Side-chain substitutions in a minibinder against an AcrR family regulator

The target is an AcrR family transcriptional regulator from Microbacteriaceae.

Target sequence: MAAPRTKYGTGREMLLEAAVRVVAQHGLHGMTFRKVADEAGVNNSLVSHHFGSLPALAAGALDWSVSTALRDSHLPAFADSEQEYRDALRSTLADELDLHVYQYEMVLEASRDESLRPQIVDLYARYTAEIERSVFGDQPSRADRAAARAIFAAIDGLVLQFVGGAITPEDFDESVSAIWRYAESIRAGEAS

Starting binder sequence: MRKRPPTKAEKKRLEKLEKRLDKLIEKRKKAKEAGGPGGAFLFFLLSLQAAMTYREIQRIKNR

Predicted starting complex, target first:
């Protein structure tokens, strides 16, 4: 499988992906250049070359994690067999929740480090805007924007409950259905 | 290392989860092909549902 190139090259993206996995597995306080390098299978000097500091690495990984969560899957464009395709998909799914775990770690850190706040503001704005456009279309009312924030908050909270082990996949499905009915009632009220 | 094979109850649960995952992957593919804002939101939700189902499968297999 070949990863798409980034404007910084595949080495930089590999390190960002590795940082997310390290933090998801060990917590934010467990992230070091050495652990990220080990996770990525590269020399420690390559990590310091690309980022210069742990805060720069953490910020880059946060941005990458949001972009990745909101873009299409980065499954290989070509697969030689159905089994190869399914294996690649399962690997992508294994990493999907780590993006959100990383983001939760960074959100909580921002409560103690004000310098992170602009990135957290941007994170929630990007998710809310996607919900706003996807549910209410191109010209949302003020009420639609408030509803989009509420809808995302509910989904986000359910993901948090799941990664913490409090709910099953079926519990998530049932609650998302309730959220969908709420969104439909808002749209129907607007049409009247 | 794995210490034991799954129990009968775990095998039944895994079968259900694998069928669920297959359906979610197919719906996710269709949502991506449909495109547009509605398709993007659905793709996002289906991706989360698939990821949660996959993690539960792995949790059971790695006990």
């Amino acid at each position: 499988m070949a990863a798409p190139r980034t404007k910084y090259g595949t080495g930089r993206e590999m390190l960002l992906e590795a940082a997310v996995r390290v933090v998801a597995q060990h917590g934010l306080h467990g992230m070091t250049f050495r652990k990220v390098a080990d996770e990525a299978g590269v020399n420690n000097s390559l990590v310091s070359h690309h980022f210069g500091s742990l805060p720069a690495l953490a910020a880059g990984a946060l941005d990458w994690s949001v972009s990745t969560a909101l873009r299409d899957s980065h499954l290989p464009a070509f697969a030689d067999s159905e089994q190869e395709y399914r294996d690649a998909l399962r690997s992508t799914l294994a990493d999907e929740l780590d993006l959100h775990v990383y983001q939760y770690e960074m959100v909580l850190e921002a409560s103690r480090d004000e310098s992170l706040r602009p990135q957290i503001v941007d994170l929630y704005a990007r998710y809310t805007a996607e919900i706003e456009r996807s549910v209410f279309g191109d010209q949302p009312s003020r009420a639609d924007r408030a509803a989009a924030r509420a809808i995302f908050a509910a989904i986000d909270g359910l993901v948090l409950q799941f990664v913490g082990g409090a709910i099953t996949p079926e519990d998530f499905d049932e609650s998302v259905s309730a959220i969908w009915r709420y969104a439909e009632s808002i749209r129907a009220g607007e049409a009247s | 290392m794995r210490k034991r094979p799954p129990t009968k109850a775990e095998k039944k649960r895994l079968e259900k989860l694998e069928k669920r995952l297959d359906k979610l992957i197919e719906k996710r593919k269709k949502a991506k092909e449909a495109g547009g804002p509605g398709g993007a939101f659905l793709f996002f939700l289906l991706s989360l549902q698939a990821a949660m189902t996959y993690r539960e499968i792995q949790r059971i297999k790695n006990r």

All structures and outcomes here are computed predictions that no measurement has verified.

Is isoleucine in place of the binder's Ala50, with serine in place of Ala51, likely to hurt the interaction? Yes, it is predicted to. Both positions lie in the binder's second helix. Ile50 rests against the target's Leu93, as alanine did. Ser51 keeps target Leu97 and hydrogen-bonds to the Leu93 backbone but stops packing against Glu96, while binder Tyr54 loses Leu93. Either substitution could be responsible. The starting binder remains the parent sequence, the best design so far, on which each trial builds.

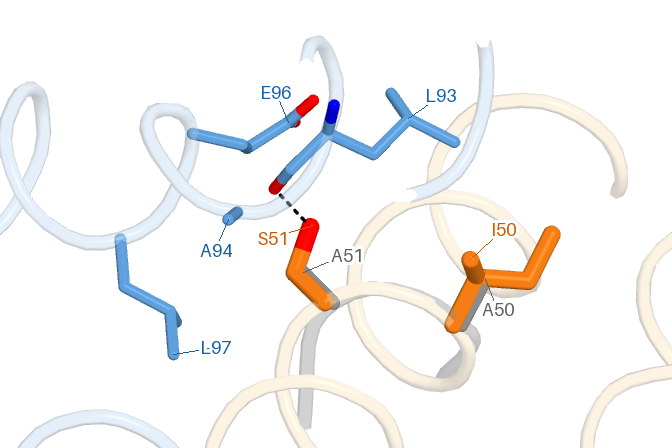
Ile50 and Ser51 near target Leu93, Glu96 and Leu97, with old side chains gray, new ones orange and target residues blue. In every panel, a dashed line is a polar contact in that particular model; the description keeps to bonds found in a majority of the models.

If the binder had serine in place of both Ala40 and Ala51, and phenylalanine in place of Met52, would binding suffer? Yes, predicted binding suffers. Ser40, early in the second helix, firms up a faint contact with target Ser134. Ser51 again bonds to the target's Leu93 backbone, this time losing Leu97. Met52 lies in a hydrophobic patch formed by target Leu97, Val159, Phe162, Pro169 and Phe172, and phenylalanine keeps all but Pro169. The effects cannot be separated, and all three substitutions are dropped.

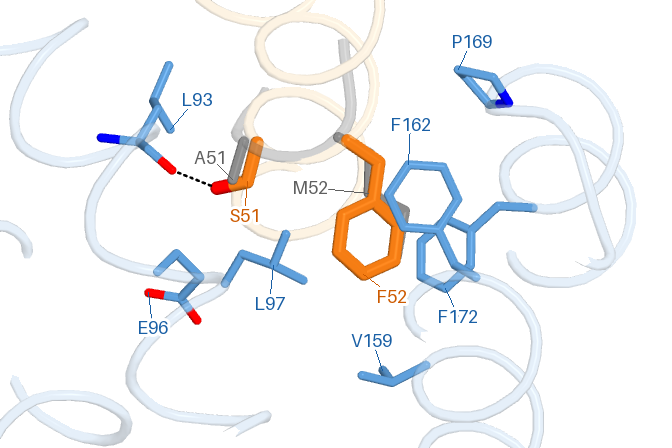
Phe52 and Ser51 in place of methionine and alanine, near target Leu93, Leu97 and Phe162.

Is methionine in place of the binder's Gln49, with serine in place of Ala51 and phenylalanine in place of Met52, helpful, harmful or neutral? Harmful, according to the prediction. Met49 gives up glutamine's hydrogen bond to target Asp173 and instead lies along Phe172, Asp173 and Val176. Ser51 hydrogen-bonds to target Glu96 and the Leu93 backbone, Phe52 again misses Pro169, and binder Arg55 loses its salt bridge to target Asp98. The combination is discarded without revealing what Met49 does alone.

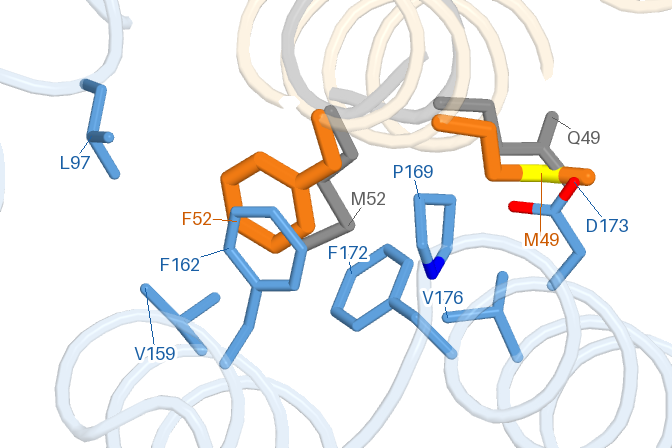
Met49 and Phe52 in place of glutamine and methionine, near target Phe162, Phe172 and Val176.

Does glutamine in place of the binder's Glu18, with tyrosine in place of Gln49, hurt binding? Yes, predicted binding is far worse, and the parent sequence stays. There, Glu18 in the first helix forms a salt bridge with target Arg90, and Gln49 hydrogen-bonds to target Asp173. The variant cannot be placed reliably on the target, so its contacts are unknown. A lost charge and a ring too bulky for its site are both plausible causes.

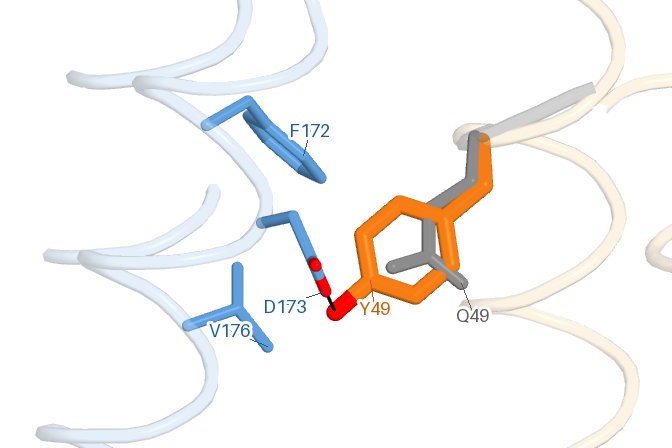
Tyrosine in place of Gln49, with target Phe172, Asp173 and Val176.

Suppose the binder carried tryptophan in place of both Phe44 and Arg55. What would happen to binding? Little change is expected. Phe44, in the second helix, touches target Tyr127, and the larger ring also reaches Ile131, Phe152 and Ile155. Trp55 still lies against target Leu97 and Phe162 but has no charge to pair with Asp98. Two packing contacts elsewhere also go. Gains and losses may cancel, and neither substitution is kept.

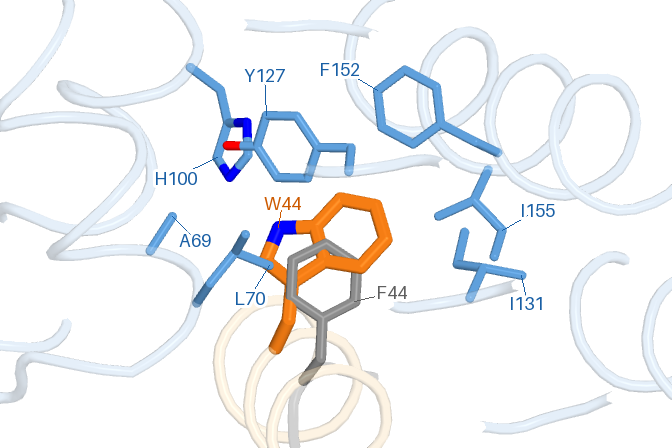
Tryptophan in place of Phe44, among target Tyr127, Ile131, Phe152 and Ile155.

With only phenylalanine in place of Met52, is the binder worse than the parent sequence? Yes, it is predicted to bind worse, so this substitution is unfavorable by itself and is dropped. The ring keeps most of methionine's partners, apart from target Pro169. Nearby, binder Ala51 loses target Leu97 and binder Arg55 loses its bridge to Asp98. A rigid ring probably fits this patch less easily than a flexible chain, even though both are hydrophobic.

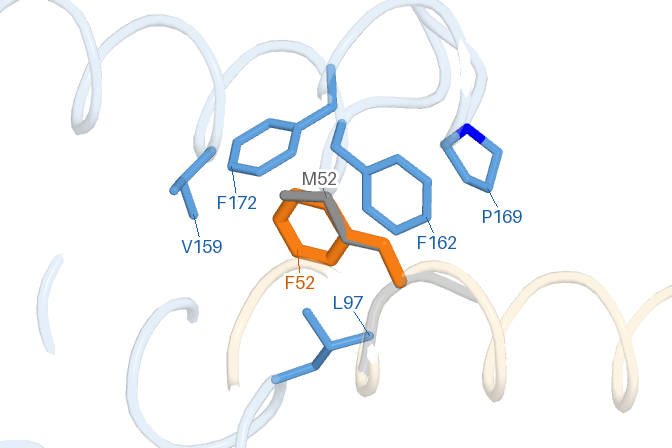
Phenylalanine in place of Met52, among target Leu97, Val159, Phe162, Pro169 and Phe172.

Is glutamine in place of the binder's Arg13 likely to hurt the interaction? Yes, the modelled interaction weakens, and arginine stays. From the first helix, Arg13 forms a salt bridge with target Glu170, whereas the shorter, neutral glutamine finds no lasting partner. No other contact changes, which suggests that this charge pair contributes in its own right.

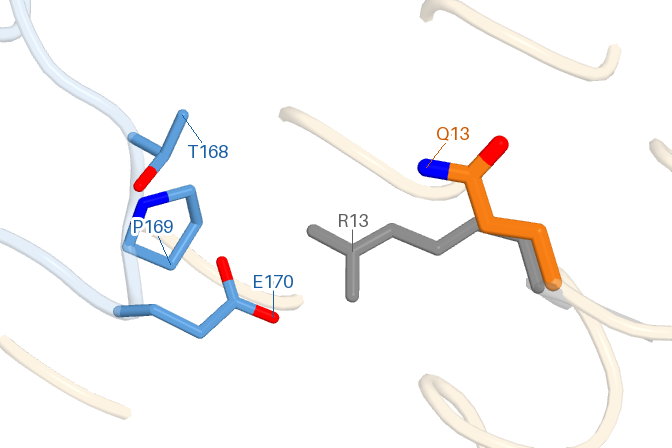
Glutamine in place of Arg13, near target Pro169 and Glu170.

If the binder had glutamate in place of Asp22, serine in place of Ala51 and phenylalanine in place of Met52, would binding suffer? Yes, it is expected to, and the parent sequence stands. Glu22, in the first helix, preserves the negative charge and the salt bridge to target Arg86. Ser51 hydrogen-bonds to target Glu96 but leaves Leu97, and Phe52 once more lacks Pro169. Phe52 is the natural suspect, being unfavorable alone, though that does not clear the others.

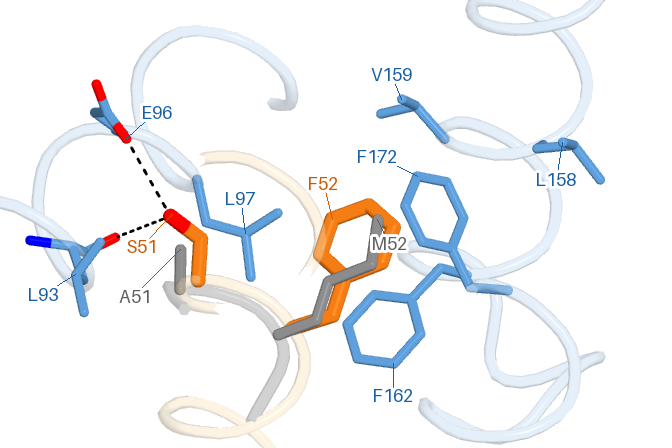
Phe52 and Ser51 in place of methionine and alanine, with target Glu96, Leu97 and Phe172.

How does tyrosine in place of the binder's Phe43, with phenylalanine in place of Met52, rate: helpful, harmful or neutral? It is computed to be harmful. Phe43 leans on target Asp72 in a loop, while tyrosine only grazes Asp72 and Leu75. Phe52 makes the same contacts as before and could account for the decline, so the cost of the added hydroxyl is uncertain. Neither is carried forward.

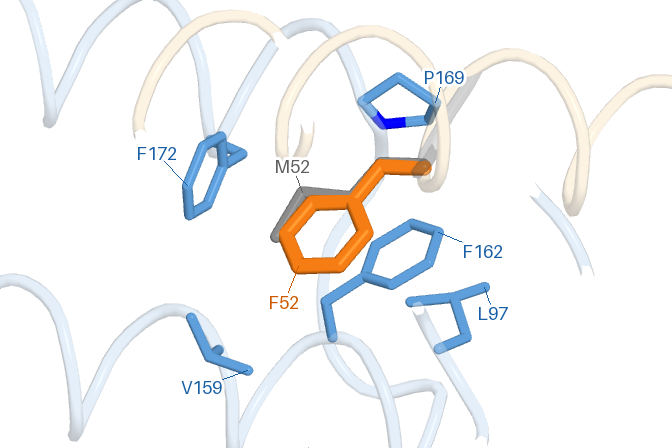
Phenylalanine in place of Met52, beside target Val159, Phe162 and Phe172.

Does valine in place of the binder's Pro37 hurt binding? No, predicted binding is essentially unchanged. Near the start of the second helix, proline sits against target Arg133 and Ser134, and valine shifts to Val135 and Gly137. One small nonpolar contact seems to stand in for another, and the parent sequence keeps its proline.

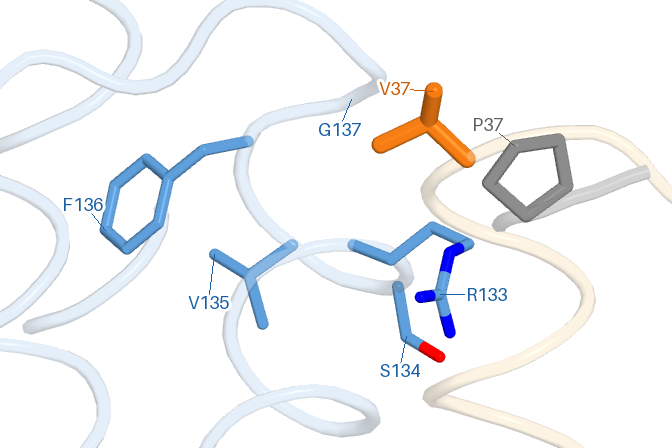
Valine in place of Pro37, beside target Arg133, Ser134, Val135 and Gly137.

Suppose tyrosine were put in place of the binder's Leu48, and asparagine in place of Ala51. What would happen to binding? It is predicted to weaken greatly, and the pair is rejected. In the parent sequence, Leu48 nestles against target His100, Val159 and Phe172, and Ala51 against Glu96 and Leu97. The variant has no dependable bound arrangement to inspect. Larger, more polar side chains may crowd this mostly nonpolar stretch, but neither can be singled out.

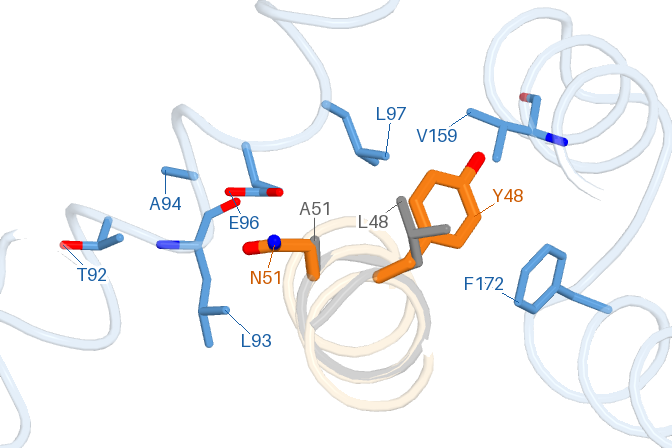
The Tyr48 and Asn51 variant overlaid on the parent sequence's pose, near target Glu96, Leu97, Val159 and Phe172.

With tyrosine in place of Phe44, is the binder worse than the parent sequence? No, it is modelled to bind about the same. Tyrosine keeps target Tyr127 and adds Ile155, while binder Asp22 loses its bridge to target Arg86 and binder Leu48 loses His100. Taken with the tryptophan trial, this suggests that position 44 accepts various aromatic rings. Phenylalanine stays.

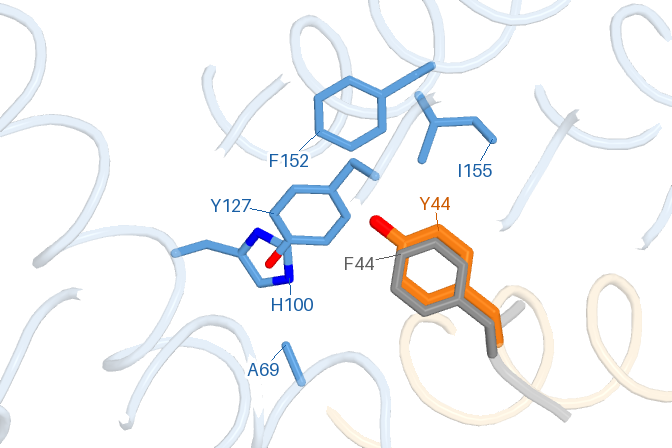
Tyrosine in place of Phe44, near target His100, Tyr127 and Ile155.

Are glycine in place of the binder's Arg20, methionine in place of Pro37 and isoleucine in place of Leu45 likely to hurt the interaction? No, the predicted interaction stays about the same. Glycine gives up salt bridges to target Glu170 and Asp173, Met37 merely brushes target Ser134 and Arg187, and Ile45 keeps target Ile155 but loses Val176. Although binder Leu42 gains target Trp180, the contacts do not explain why these losses cost so little. The parent sequence is unchanged.

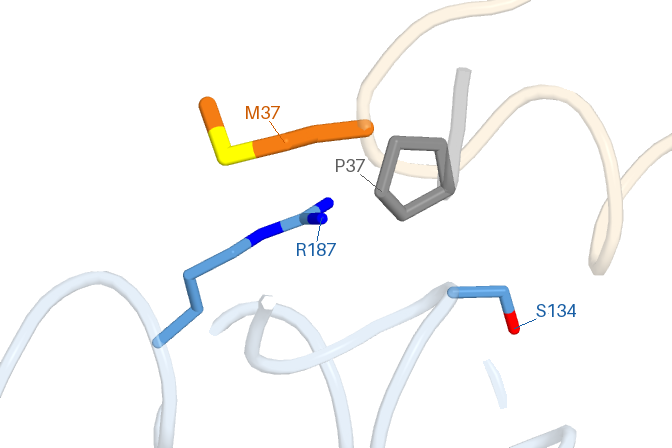
Methionine in place of Pro37, near target Ser134 and Arg187, with the old binder overlaid on the new pose.

If glutamine were put in place of the binder's Gly38, would binding suffer? No, predicted binding improves. Glycine, near the start of the second helix, scarcely reaches target Ser134. Glutamine lies against that residue and hydrogen-bonds to its backbone, and binder Arg20 picks up target Pro169. The gain plausibly comes from a polar side chain long enough to span the gap. Gln38 joins the parent sequence.

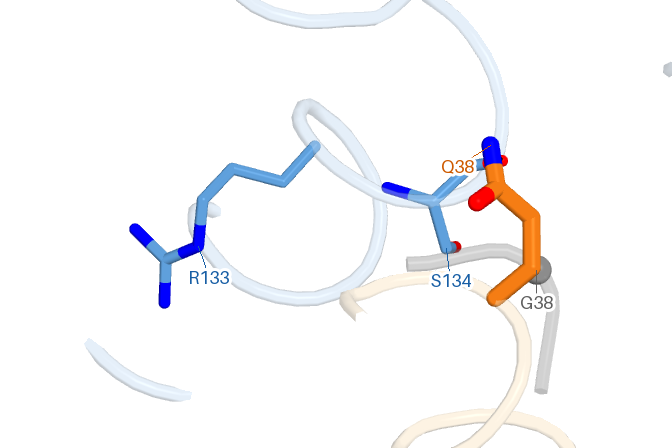
Glutamine in place of Gly38, beside target Arg133 and Ser134.

Is lysine in place of the binder's Arg20, with phenylalanine in place of Leu21 and serine in place of Ala40, helpful, harmful or neutral? The prediction says harmful, and none is kept. Lys20 pairs with target Glu170 and Asp173, and Ser40 skims target Ser134. Phe21 presses against target Arg86, Arg90 and Leu93, where leucine made only glancing contact. Meanwhile binder Ala50 and Tyr54 both lose Leu93, and binder Lys61 comes near the like-charged target Arg90. The new ring may displace existing packing, though its effect is not isolated.

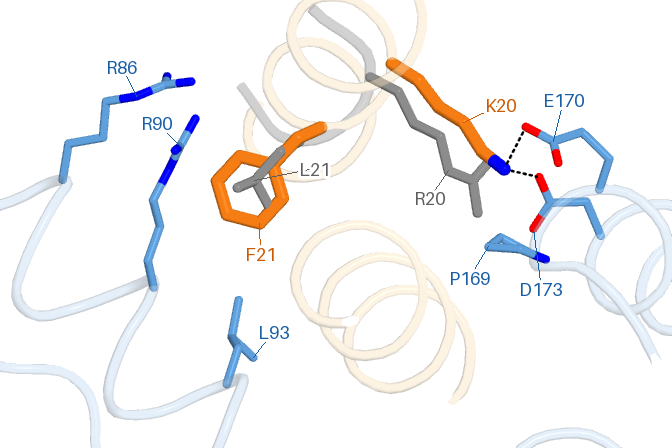
Lys20 and Phe21 in place of arginine and leucine, with target Arg90, Leu93, Glu170 and Asp173.

Do glutamine in place of the binder's Ala40, methionine in place of Gln49 and alanine in place of Met52 hurt binding? No, together they are predicted to help, and all three enter the parent sequence. Gln40, like alanine, hardly meets target Glu130. Met49 trades a hydrogen bond for broader packing along target Phe172, Asp173 and Val176, while Ala52 retains only target Phe162 and Phe172. Binder Leu42 also gains target Trp180. Met49 appeared earlier in a losing combination with Ser51 and Phe52, so it may suit a smaller neighbor, but the credit belongs to the set.

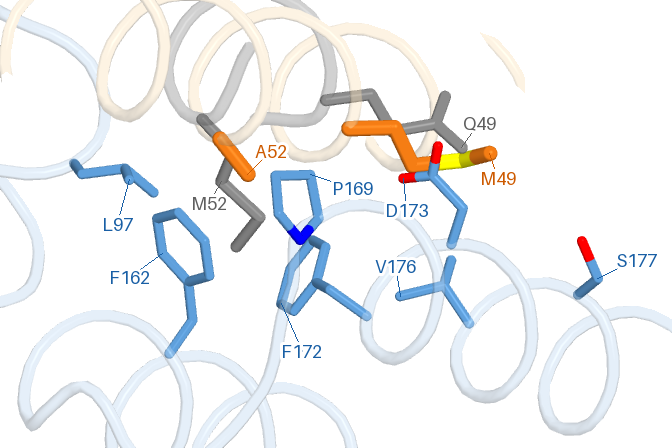
Met49 and Ala52 in place of glutamine and methionine, near target Phe162, Phe172, Asp173 and Val176.

Suppose the binder had threonine in place of Lys32 and methionine in place of Ser47. What would happen to binding? It is expected to improve, and both are kept. Thr32, in the first helix, gives up lysine's contact with target Asp72 and just skirts Ser73 and His74. In the second helix, Met47 settles against target Leu93 and Glu96, which serine hardly reached. Binder Arg28 also gains a hydrogen bond to target Tyr85 and contact with Leu89. Methionine may fill spare room, although neither substitution is tested alone.

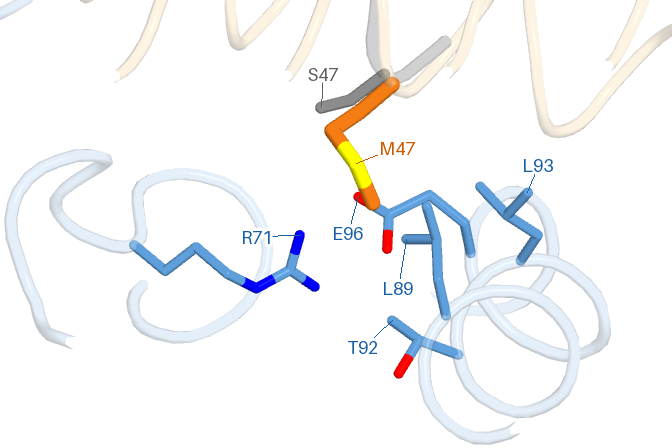
Methionine in place of Ser47, near target Leu89, Leu93 and Glu96.

The best design overall carries Thr32, Gln38, Gln40, Met47, Met49 and Ala52. It is predicted to bind far better than the starting binder, and its interface is modelled with confidence.

Final binder sequence: MRKRPPTKAEKKRLEKLEKRLDKLIEKRKKATEAGGPQGQFLFFLLMLMAAATYREIQRIKNR

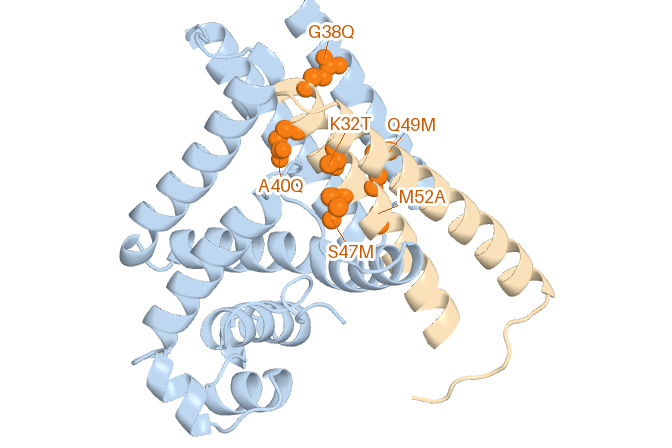
The final complex, with the target pale blue, the binder pale orange and side chains that differ from the start as orange spheres.

The predictions favor a binder whose second helix carries the interface on a broad, largely hydrophobic surface. Phe41, Leu42 and Leu45 together cover target Ile131, Val135, Ile155 and Trp180, and an aromatic ring at binder position 44 meets target Tyr127. Leu48, Met49 and Ala52 gather around target Phe172, while Met47, Ala50, Ala51 and Tyr54 face the target helix bearing Leu93 and Leu97. The favored combinations put flexible methionines at 47 and 49 and small alanines at 51 and 52.

Around this core, the predictions favor long polar side chains and complementary charges. In the final model, binder Gln38 hydrogen-bonds to target Glu184 and Arg187, a change from its earlier partner, and Gln40 bonds to the target loop at Arg71 and Ser73. Binder Arg13 pairs with target Glu170, binder Glu18 with Arg90, binder Asp22 with Arg86 and Arg90, and binder Arg55 with Asp98. Position 37 appears tolerant.

The clearest things to avoid are phenylalanine at 52 and neutral glutamine at 13, each predicted to weaken binding by itself. Serine at 51 appears only in losing combinations, and the largest predicted losses come from pairs that include tyrosine at 48 or 49.